Target: bacterial S23 ribosomal protein.

Target sequence: MAEKPMDLEERSAVFAIDVRSFVRKLPRTISNIEDVKQLVRASGSVAANCIEADEALGEKDRVMKFRTCRKEAKESQLWLRLVYTAGNTGIEETQRQLRQEAHELKLIFSSIVKKLE

Starting minibinder sequence: SRRARRRRGEAQLAAVLAEGEPIERATDFSEFVDASIALVNSIADRVSDPDVRLAGVRENLRRVLMFAQSVGDPDLVRRVERAAADVARRLQ

Structure prediction before any mutation:
């Protein structure tokens, strides 16, 4: 049984799920309240637009959806960078893992866009 | 003591991982793989506890290998495998 999906659509969904688990652990500072809303939106948009790209009826629409995935992955990187972890080592470790995953997704979507343009 | 050595190793690993900004600056697959390999080598060089060092090296090699495989670029896979072999020799 494939425990780690190779499917980009599934990988993007897992990223969004992992973000949602992560943010529950964050301190509820004024900045975090706002930044978490943005992070949850951006990470969900990566997954949603990846689904839309896979379901696109034309190549132009498909490219546009992958461009959106790239943008939202880059935005997720920003929000992950900005959230305050209060120096908690476990939370910081998860933050680094998610920042890296968002970056990997951005690179993958960038490659797809270049290939389709 | 063994416990103190492990705690020191874990702090060293955390410090090395915190310096991962070159990975975040990578703009293409090749740069990302190279920065990830550099991180693996930094773990091997700077983490003193052998168990923490080995675990850190293995986890980070696994991650970059999976990335290279998901991209489907055989040259990147070979680059990671070469780095893995080099590190294995260093840690013998």
């Amino acid at each position: 049984m494939a425990e780690k999906p190779m499917d980009l659509e599934e990988r993007s969904a897992v990223f969004a799920i992992d973000v949602r688990s992560f943010v529950r652990k964050l301190p509820r500072t004024i900045s975090n309240i706002e930044d978490v809303k943005q992070l949850v939106r951006a990470s969900g948009s990566v997954a949603a637009n990846c689904i839309e790209a896979d379901e696109a009826l034309g190549e132009k629409d498909r490219v546009m959806k992958f461009r959106t995935c790239r943008k939202e992955a880059k935005e997720s990187q920003l929000w992950l960078r900005l959230v305050y972890t209060a120096g908690n080592t476990g939370i910081e470790e998860t933050q680094r893992q998610l920042r890296q995953e968002a970056h990997e997704l951005k690179l993958i979507f960038s490659s797809i866009v270049k290939k389709l343009e | 003591s063994r416990r103190a050595r492990r705690r020191r190793g874990e702090a060293q690993l955390a410090a090395v991982l915190a310096e991962g900004e070159p990975i975040e600056r990578a703009t293409d697959f090749s740069e990302f793989v190279d920065a990830s390999i550099a991180l693996v080598n930094s773990i091997a060089d700077r983490v003193s506890d052998p168990d923490v060092r080995l675990a850190g090296v293995r986890e980070n090699l696994r991650r970059v290998l999976m990335f290279a495989q998901s991209v489907g670029d055989p040259d990147l896979v070979r680059r990671v495998e070469r780095a893995a072999a080099d590190v294995a020799r260093r840690l013998q």

All structures and binding outcomes here are computational predictions, and none has been measured.

## Mutant 1: S70H

Changing binder S70 to histidine decreases predicted affinity relative to the starting design. The serine, in helix 4, only grazes target M6, R11 and I108. A bulkier ring may be hard to fit there, but the mutant cannot be placed reliably on the target, so the cause is uncertain. The starting design remains the running best.

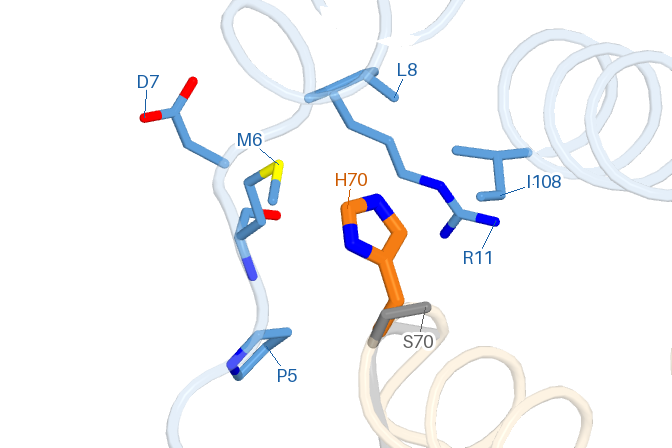
S70H near target M6, R11 and I108, with the old side chain in gray, the new one in orange and target residues in blue. Here and below, any dashes link polar atoms that lie close in one sampled model; the text goes by what most predictions agree on, which may be fewer bonds.

## Mutant 2: D28F

The binder change D28F is predicted to be deleterious and is dropped. D28 lies in the loop before helix 3 and makes only marginal contact with target L107. Phenylalanine could in principle pair well with a leucine, but no dependable binding mode emerges, and the contacts do not explain the loss.

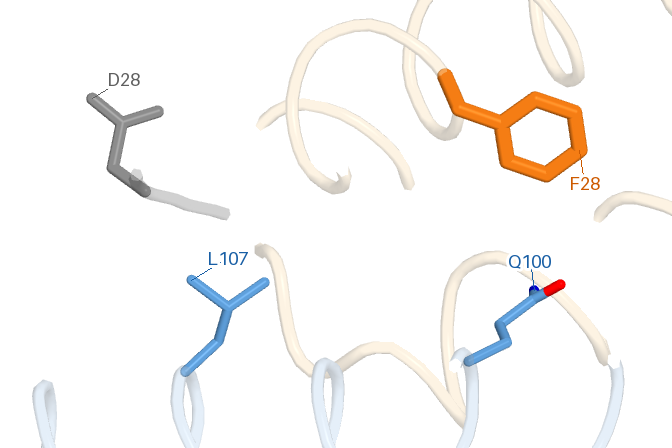
D28F laid onto the earlier design's pose, with target Q100 and L107.

## Mutant 3: F67W

With F67W in binder helix 4, predicted binding is reduced, so F67 stays. The phenylalanine rests against target E104, L107 and I108. The mutant's position on the target is uncertain; one possibility is that the larger indole fits this partly hydrophobic patch less well than a phenyl ring.

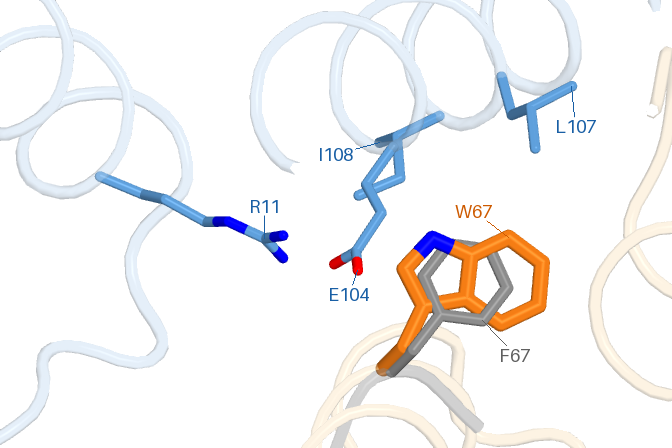
F67W superimposed on the earlier design's pose, with target R11, E104, L107 and I108.

## Mutant 4: R63Y

Replacing binder R63 with tyrosine gives a predicted loss, and the arginine is retained. From helix 4, R63 forms salt bridges with target E101 and E104, hydrogen-bonds to the Q97 backbone and lies against Q100. The mutant has no well-defined placement, plausibly because a neutral ring cannot supply the charge that suits these glutamates.

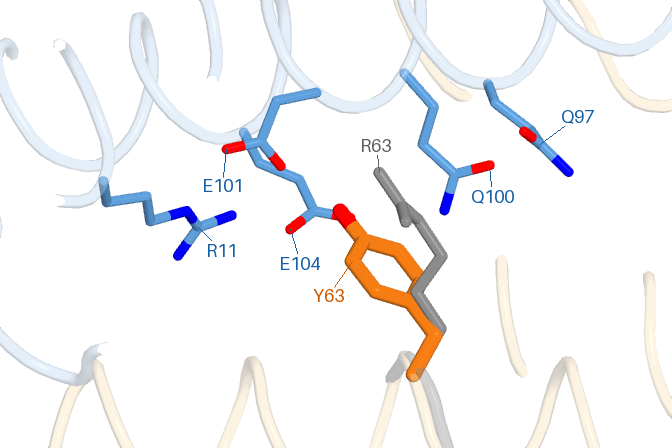
R63Y laid onto the earlier design's pose, among target Q97, Q100, E101 and E104.

## Mutant 5: F29Y

Predicted affinity decreases with F29Y in binder helix 3, and the change is set aside. F29 sits against target L107, I108 and S111. An added hydroxyl may be costly to bury on this mostly nonpolar surface, though the mutant complex is too uncertain to show it.

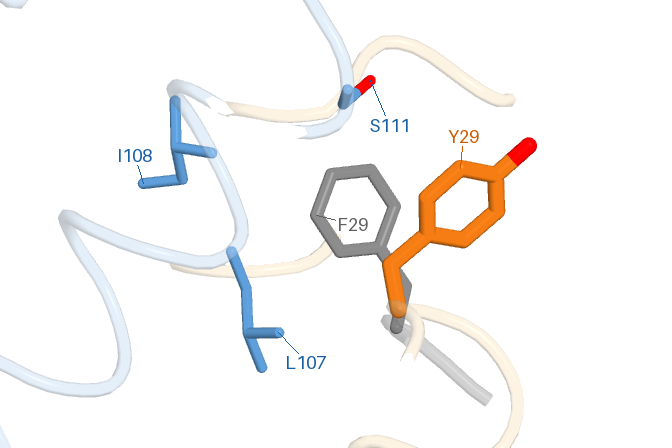
F29Y beside target L107, I108 and S111.

## Mutant 6: L17D and I23V

Together, the binder changes L17D and I23V are predicted to be deleterious, and neither is kept. L17 in helix 1 leans on target R96, while I23 in helix 2 makes a backbone hydrogen bond to target H103. Aspartate might pair with the arginine, but both changes remove nonpolar surface. With no trustworthy arrangement for the mutant, the loss cannot be assigned to either.

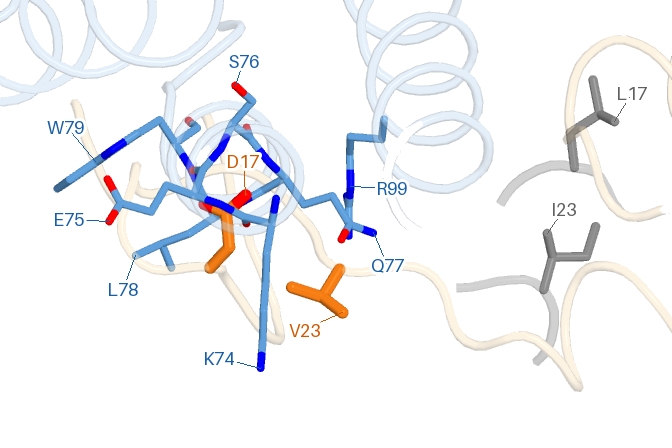
L17D and I23V superimposed on the earlier design's pose, with target K74 through W79 and R99.

## Mutant 7: F32Y

F32Y in binder helix 3 greatly increases predicted affinity, and this mutant becomes the running best. F32 lies against target Q100, H103, E104 and L107. Tyrosine keeps the packing with H103, E104 and L107 and adds a hydrogen bond to E104, while binder V71 comes into contact with target I108. The site seems to suit a ring with a polar tip: the hydroxyl finds a carboxylate partner, which the surface under binder F29 does not offer.

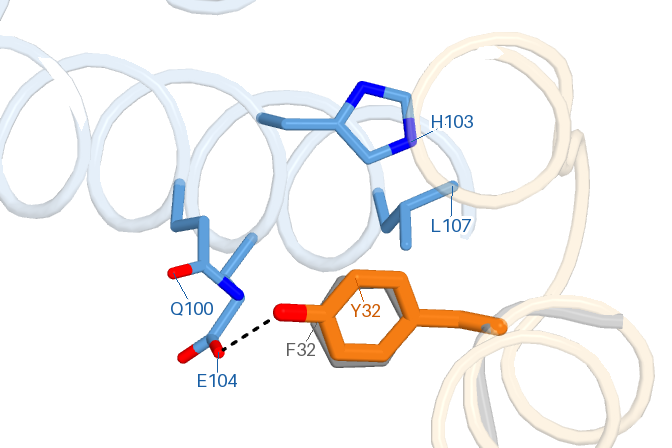
F32Y among target Q100, H103, E104 and L107.

## Mutant 8: S70H

On the binder carrying Y32, S70H is predicted to be neutral and is not adopted. Serine skims target M6 and R11, whereas histidine settles against target I108, and binder Y32 gains a hydrogen bond to target Q100. The ring is accommodated here, but the added contacts bring no clear advantage.

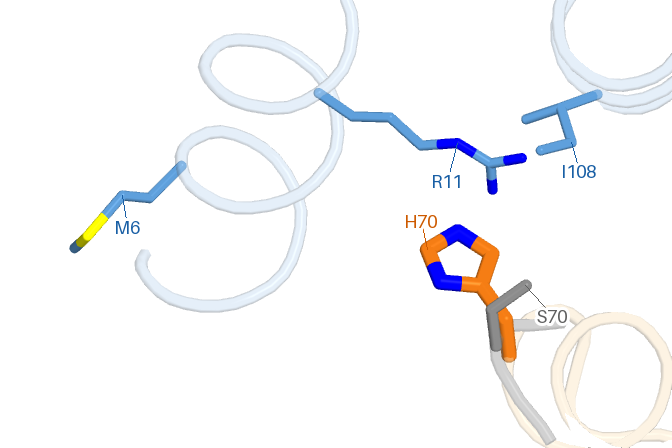
S70H with target M6, R11 and I108.

## Mutant 9: T27I

The binder loop change T27I produces a large predicted loss, so T27 stays. Threonine only brushes target L107 and K114, and the isoleucine mutant cannot be positioned with confidence. Such light contacts do not explain the size of the effect; the loop may depend on a small or hydroxyl-bearing residue for its shape.

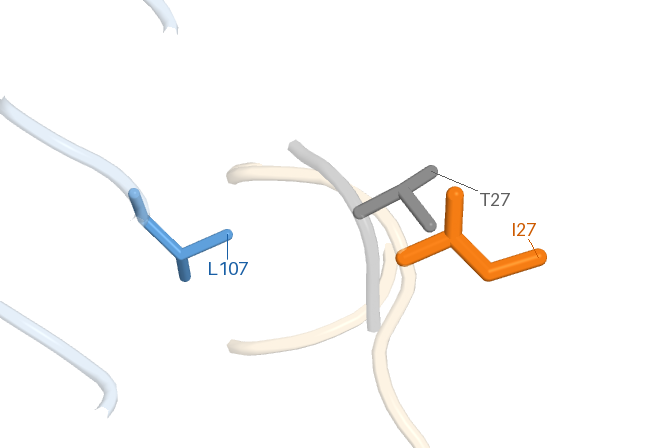
T27I next to target L107.

## Mutant 10: R63E

Predicted binding is sharply reduced by binder R63E, which is discarded. In the running best, R63 both hydrogen-bonds to target Q100 and lies along it. Glutamate keeps a hydrogen bond but loses the packing, and binder F67 loses its contact with target I108. A likely contributor is the negative charge now placed near target E101 and E104.

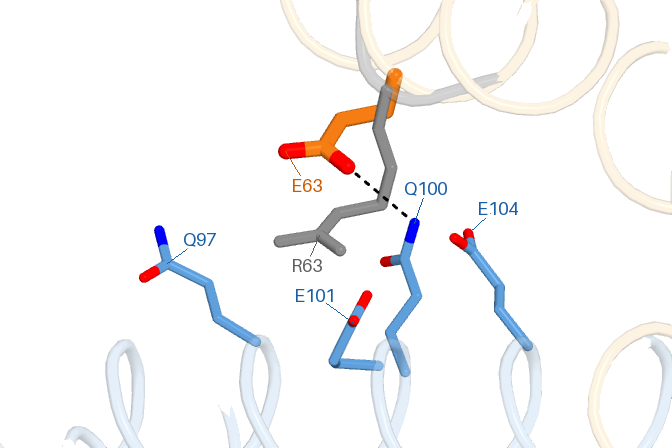
R63E with target Q97, Q100, E101 and E104.

## Mutant 11: I23V and T27S

Combining I23V and T27S in the binder leaves predicted binding essentially unchanged, and the running best stands. Valine preserves the backbone hydrogen bond to target H103, which needs no particular side-chain group. Serine keeps the faint contact with target L107, though not with K114. Its tolerance in this pair fits the idea that position 27 prefers a small polar residue.

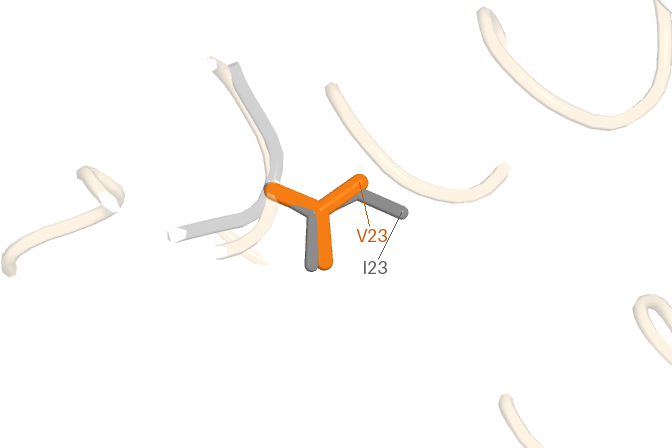
I23V, with no target residue close enough to be drawn.

## Mutant 12: A26T

A26T in the binder loop is predicted to be beneficial and joins Y32 in the running best. Alanine hydrogen-bonds to target H103 through the backbone alone. Threonine keeps that bond and adds one from its side chain, which probably secures the loop against the histidine. Elsewhere, binder E24 now lies against target R99, and binder Y32 hydrogen-bonds to target Q100.

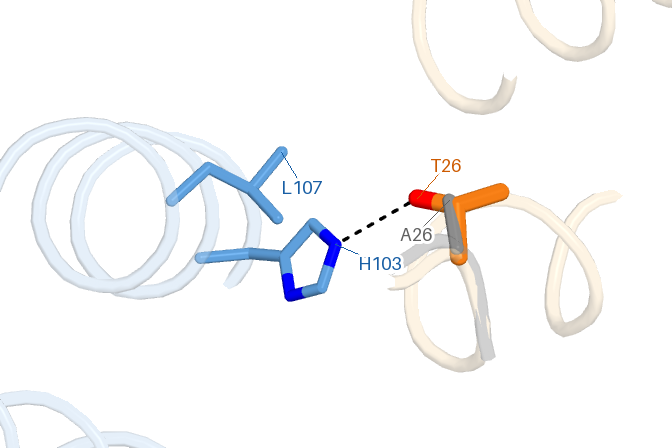
A26T beside target H103 and L107.

## Mutant 13: S70H

With T26 and Y32 in the binder, S70H strongly decreases predicted affinity and is rejected. Serine now sits against target M6, and the histidine mutant has no reliable docked arrangement. The closer fit may leave less room for a ring. The effect of this change evidently depends on the rest of the binder, but it gives no predicted gain on any of these backgrounds.

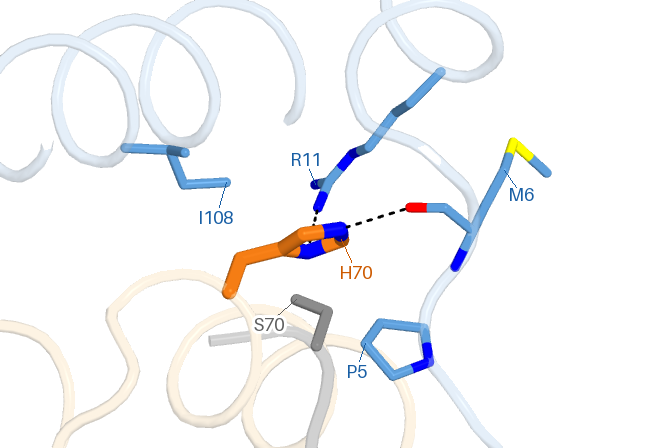
S70H near target P5, M6, R11 and I108.

## Mutant 14: M66R

Predicted affinity holds about level with M66R in binder helix 4, so the running best keeps M66. Methionine has no persistent target contact in this design. Arginine reaches target E101 to form a salt bridge but also approaches the positively charged target R11, and the attraction and repulsion may roughly cancel.

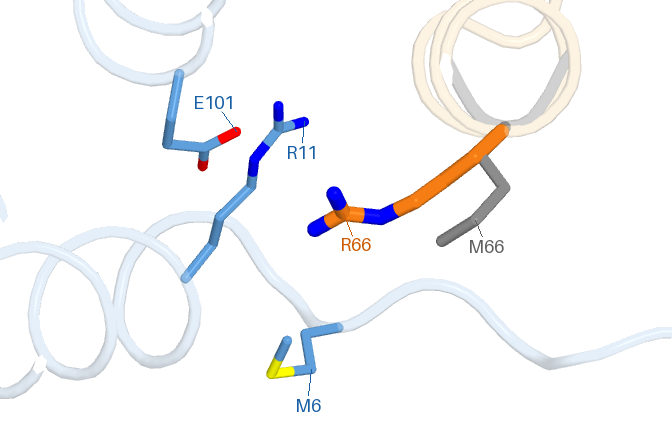
M66R with target M6, R11 and E101.

## Mutant 15: G20T and M66R

Predicted binding is improved when the binder takes G20T and M66R together, and both are carried into the running best. Neither original residue holds a lasting target contact. T20, in helix 2, now hydrogen-bonds to target R99, although binder E24 loses its packing against that arginine. R66 sits near the like charge of target R11. Since M66R alone is predicted to be neutral, the gain probably comes from T20, though G20T is not tested by itself.

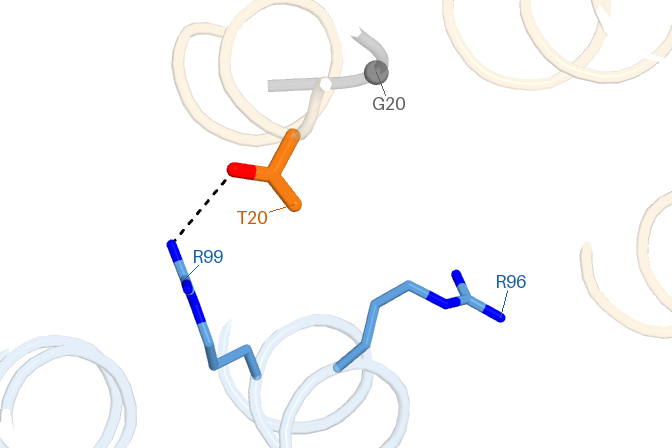
G20T near target R96 and R99.

## Mutant 16: T26Q

Changing binder T26 to glutamine is predicted to be strongly deleterious, and threonine is retained. The backbone hydrogen bond to target H103 survives, but the side-chain bond disappears, and binder Y32 no longer rests on target Q100. New contacts from binder E24, R63 and F67 to target R99, Q100 and L107, respectively, do not compensate. Glutamine is polar too, but is probably too long to meet the histidine as threonine does.

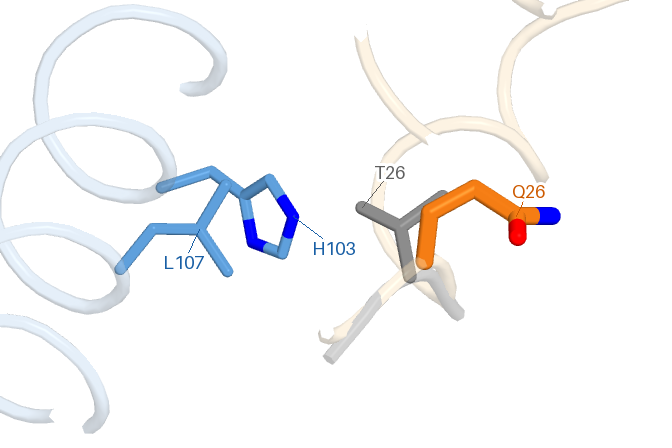
T26Q beside target H103 and L107.

## Mutant 17: R63Y

On the current running best, binder R63Y brings a large predicted loss and is not kept. Here R63 forms a salt bridge with target E104, hydrogen-bonds to the Q97 backbone and lies along Q100. Tyrosine again leaves the binding mode unresolved. Taken with R63E, this suggests that the site needs a long, flexible, positively charged side chain.

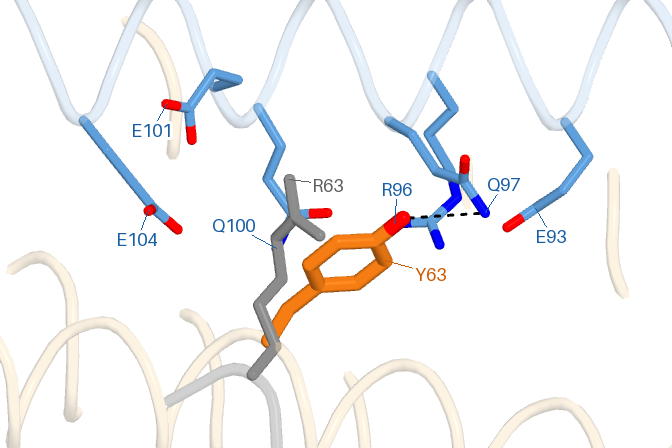
R63Y among target E93, R96, Q97, Q100, E101 and E104.

## Mutant 18: I23F and F29H

Predicted affinity decreases steeply with the binder pair I23F and F29H, leaving the running best as it is. F23 keeps the backbone hydrogen bond to target H103 and adds packing against Q100. H29 still contacts target L107 and S111 and hydrogen-bonds to the L107 backbone, but loses I108.

The rest of the interface shifts as well. Binder R66, F67 and S70 gain contacts with target E101, L107 and R11, respectively, while binder Y32 loses its packing against target Q100 and binder R63 its bond to the target Q97 backbone. Poorer nonpolar cover of target I108 would agree with the F29Y result, but the effects of the two changes cannot be separated.

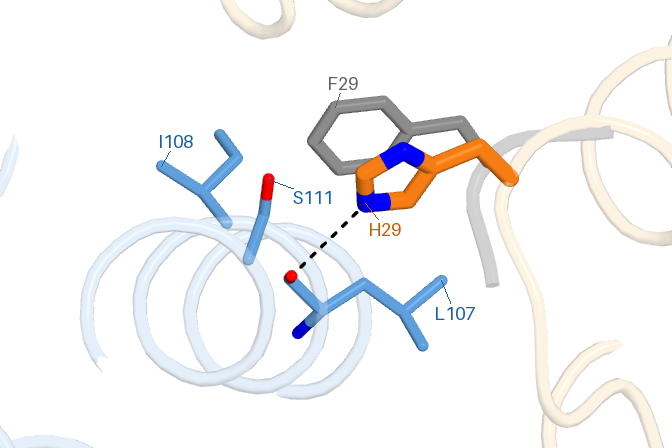
F29H with target L107, I108 and S111.

## The overall best design

The best design is mutant 15, which carries G20T, A26T, F32Y and M66R. Its predicted binding is greatly improved over the start, and its interface is modelled with confidence.

Final sequence: SRRARRRRGEAQLAAVLAETEPIERTTDFSEYVDASIALVNSIADRVSDPDVRLAGVRENLRRVLRFAQSVGDPDLVRRVERAAADVARRLQ

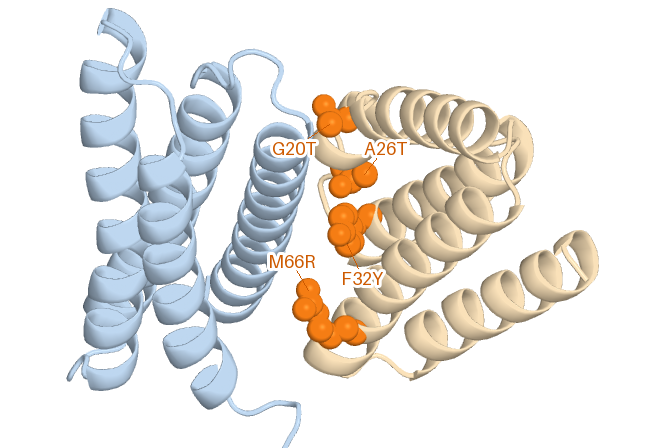
The whole final complex, with the target in pale blue, the binder in pale orange and the side chains that differ from the start as orange spheres.

## What the target wants from a binder

The predictions favor a binder that follows the target's helical surface from R96 to S111, matching its nonpolar and polar parts in turn. Around target L107 and I108, they favor hydrophobic side chains: phenylalanine at binder positions 29 and 67, supported by V71. Where that patch meets target Q100 and E104, they favor tyrosine at binder position 32, whose ring packs while its hydroxyl forms hydrogen bonds. This change gives the largest predicted gain. Binder position 63 is best served by arginine, which spans target Q97, Q100 and E104.

Short hydroxyl-bearing side chains appear to suit the neighboring polar sites, with binder T26 bonding to target H103 and, on less direct evidence of benefit, binder T20 to target R99. The binder also holds target R96 with L17, target R99 through a salt bridge from E24, and target H103 through the backbone of I23. Binder R66 is tolerated near target R11 but shows no predicted benefit alone.

The predictions argue against tyrosine or glutamate at binder position 63, tryptophan at 67 and a more polar ring at 29. They also disfavor glutamine at 26 and bulky hydrophobic residues at loop positions 27 and 28, and histidine at 70 is neutral at best. Extra contacts alone do not ensure a predicted gain: the favored designs keep the hydrophobic patch covered and add hydrogen bonds where a target partner is within easy reach.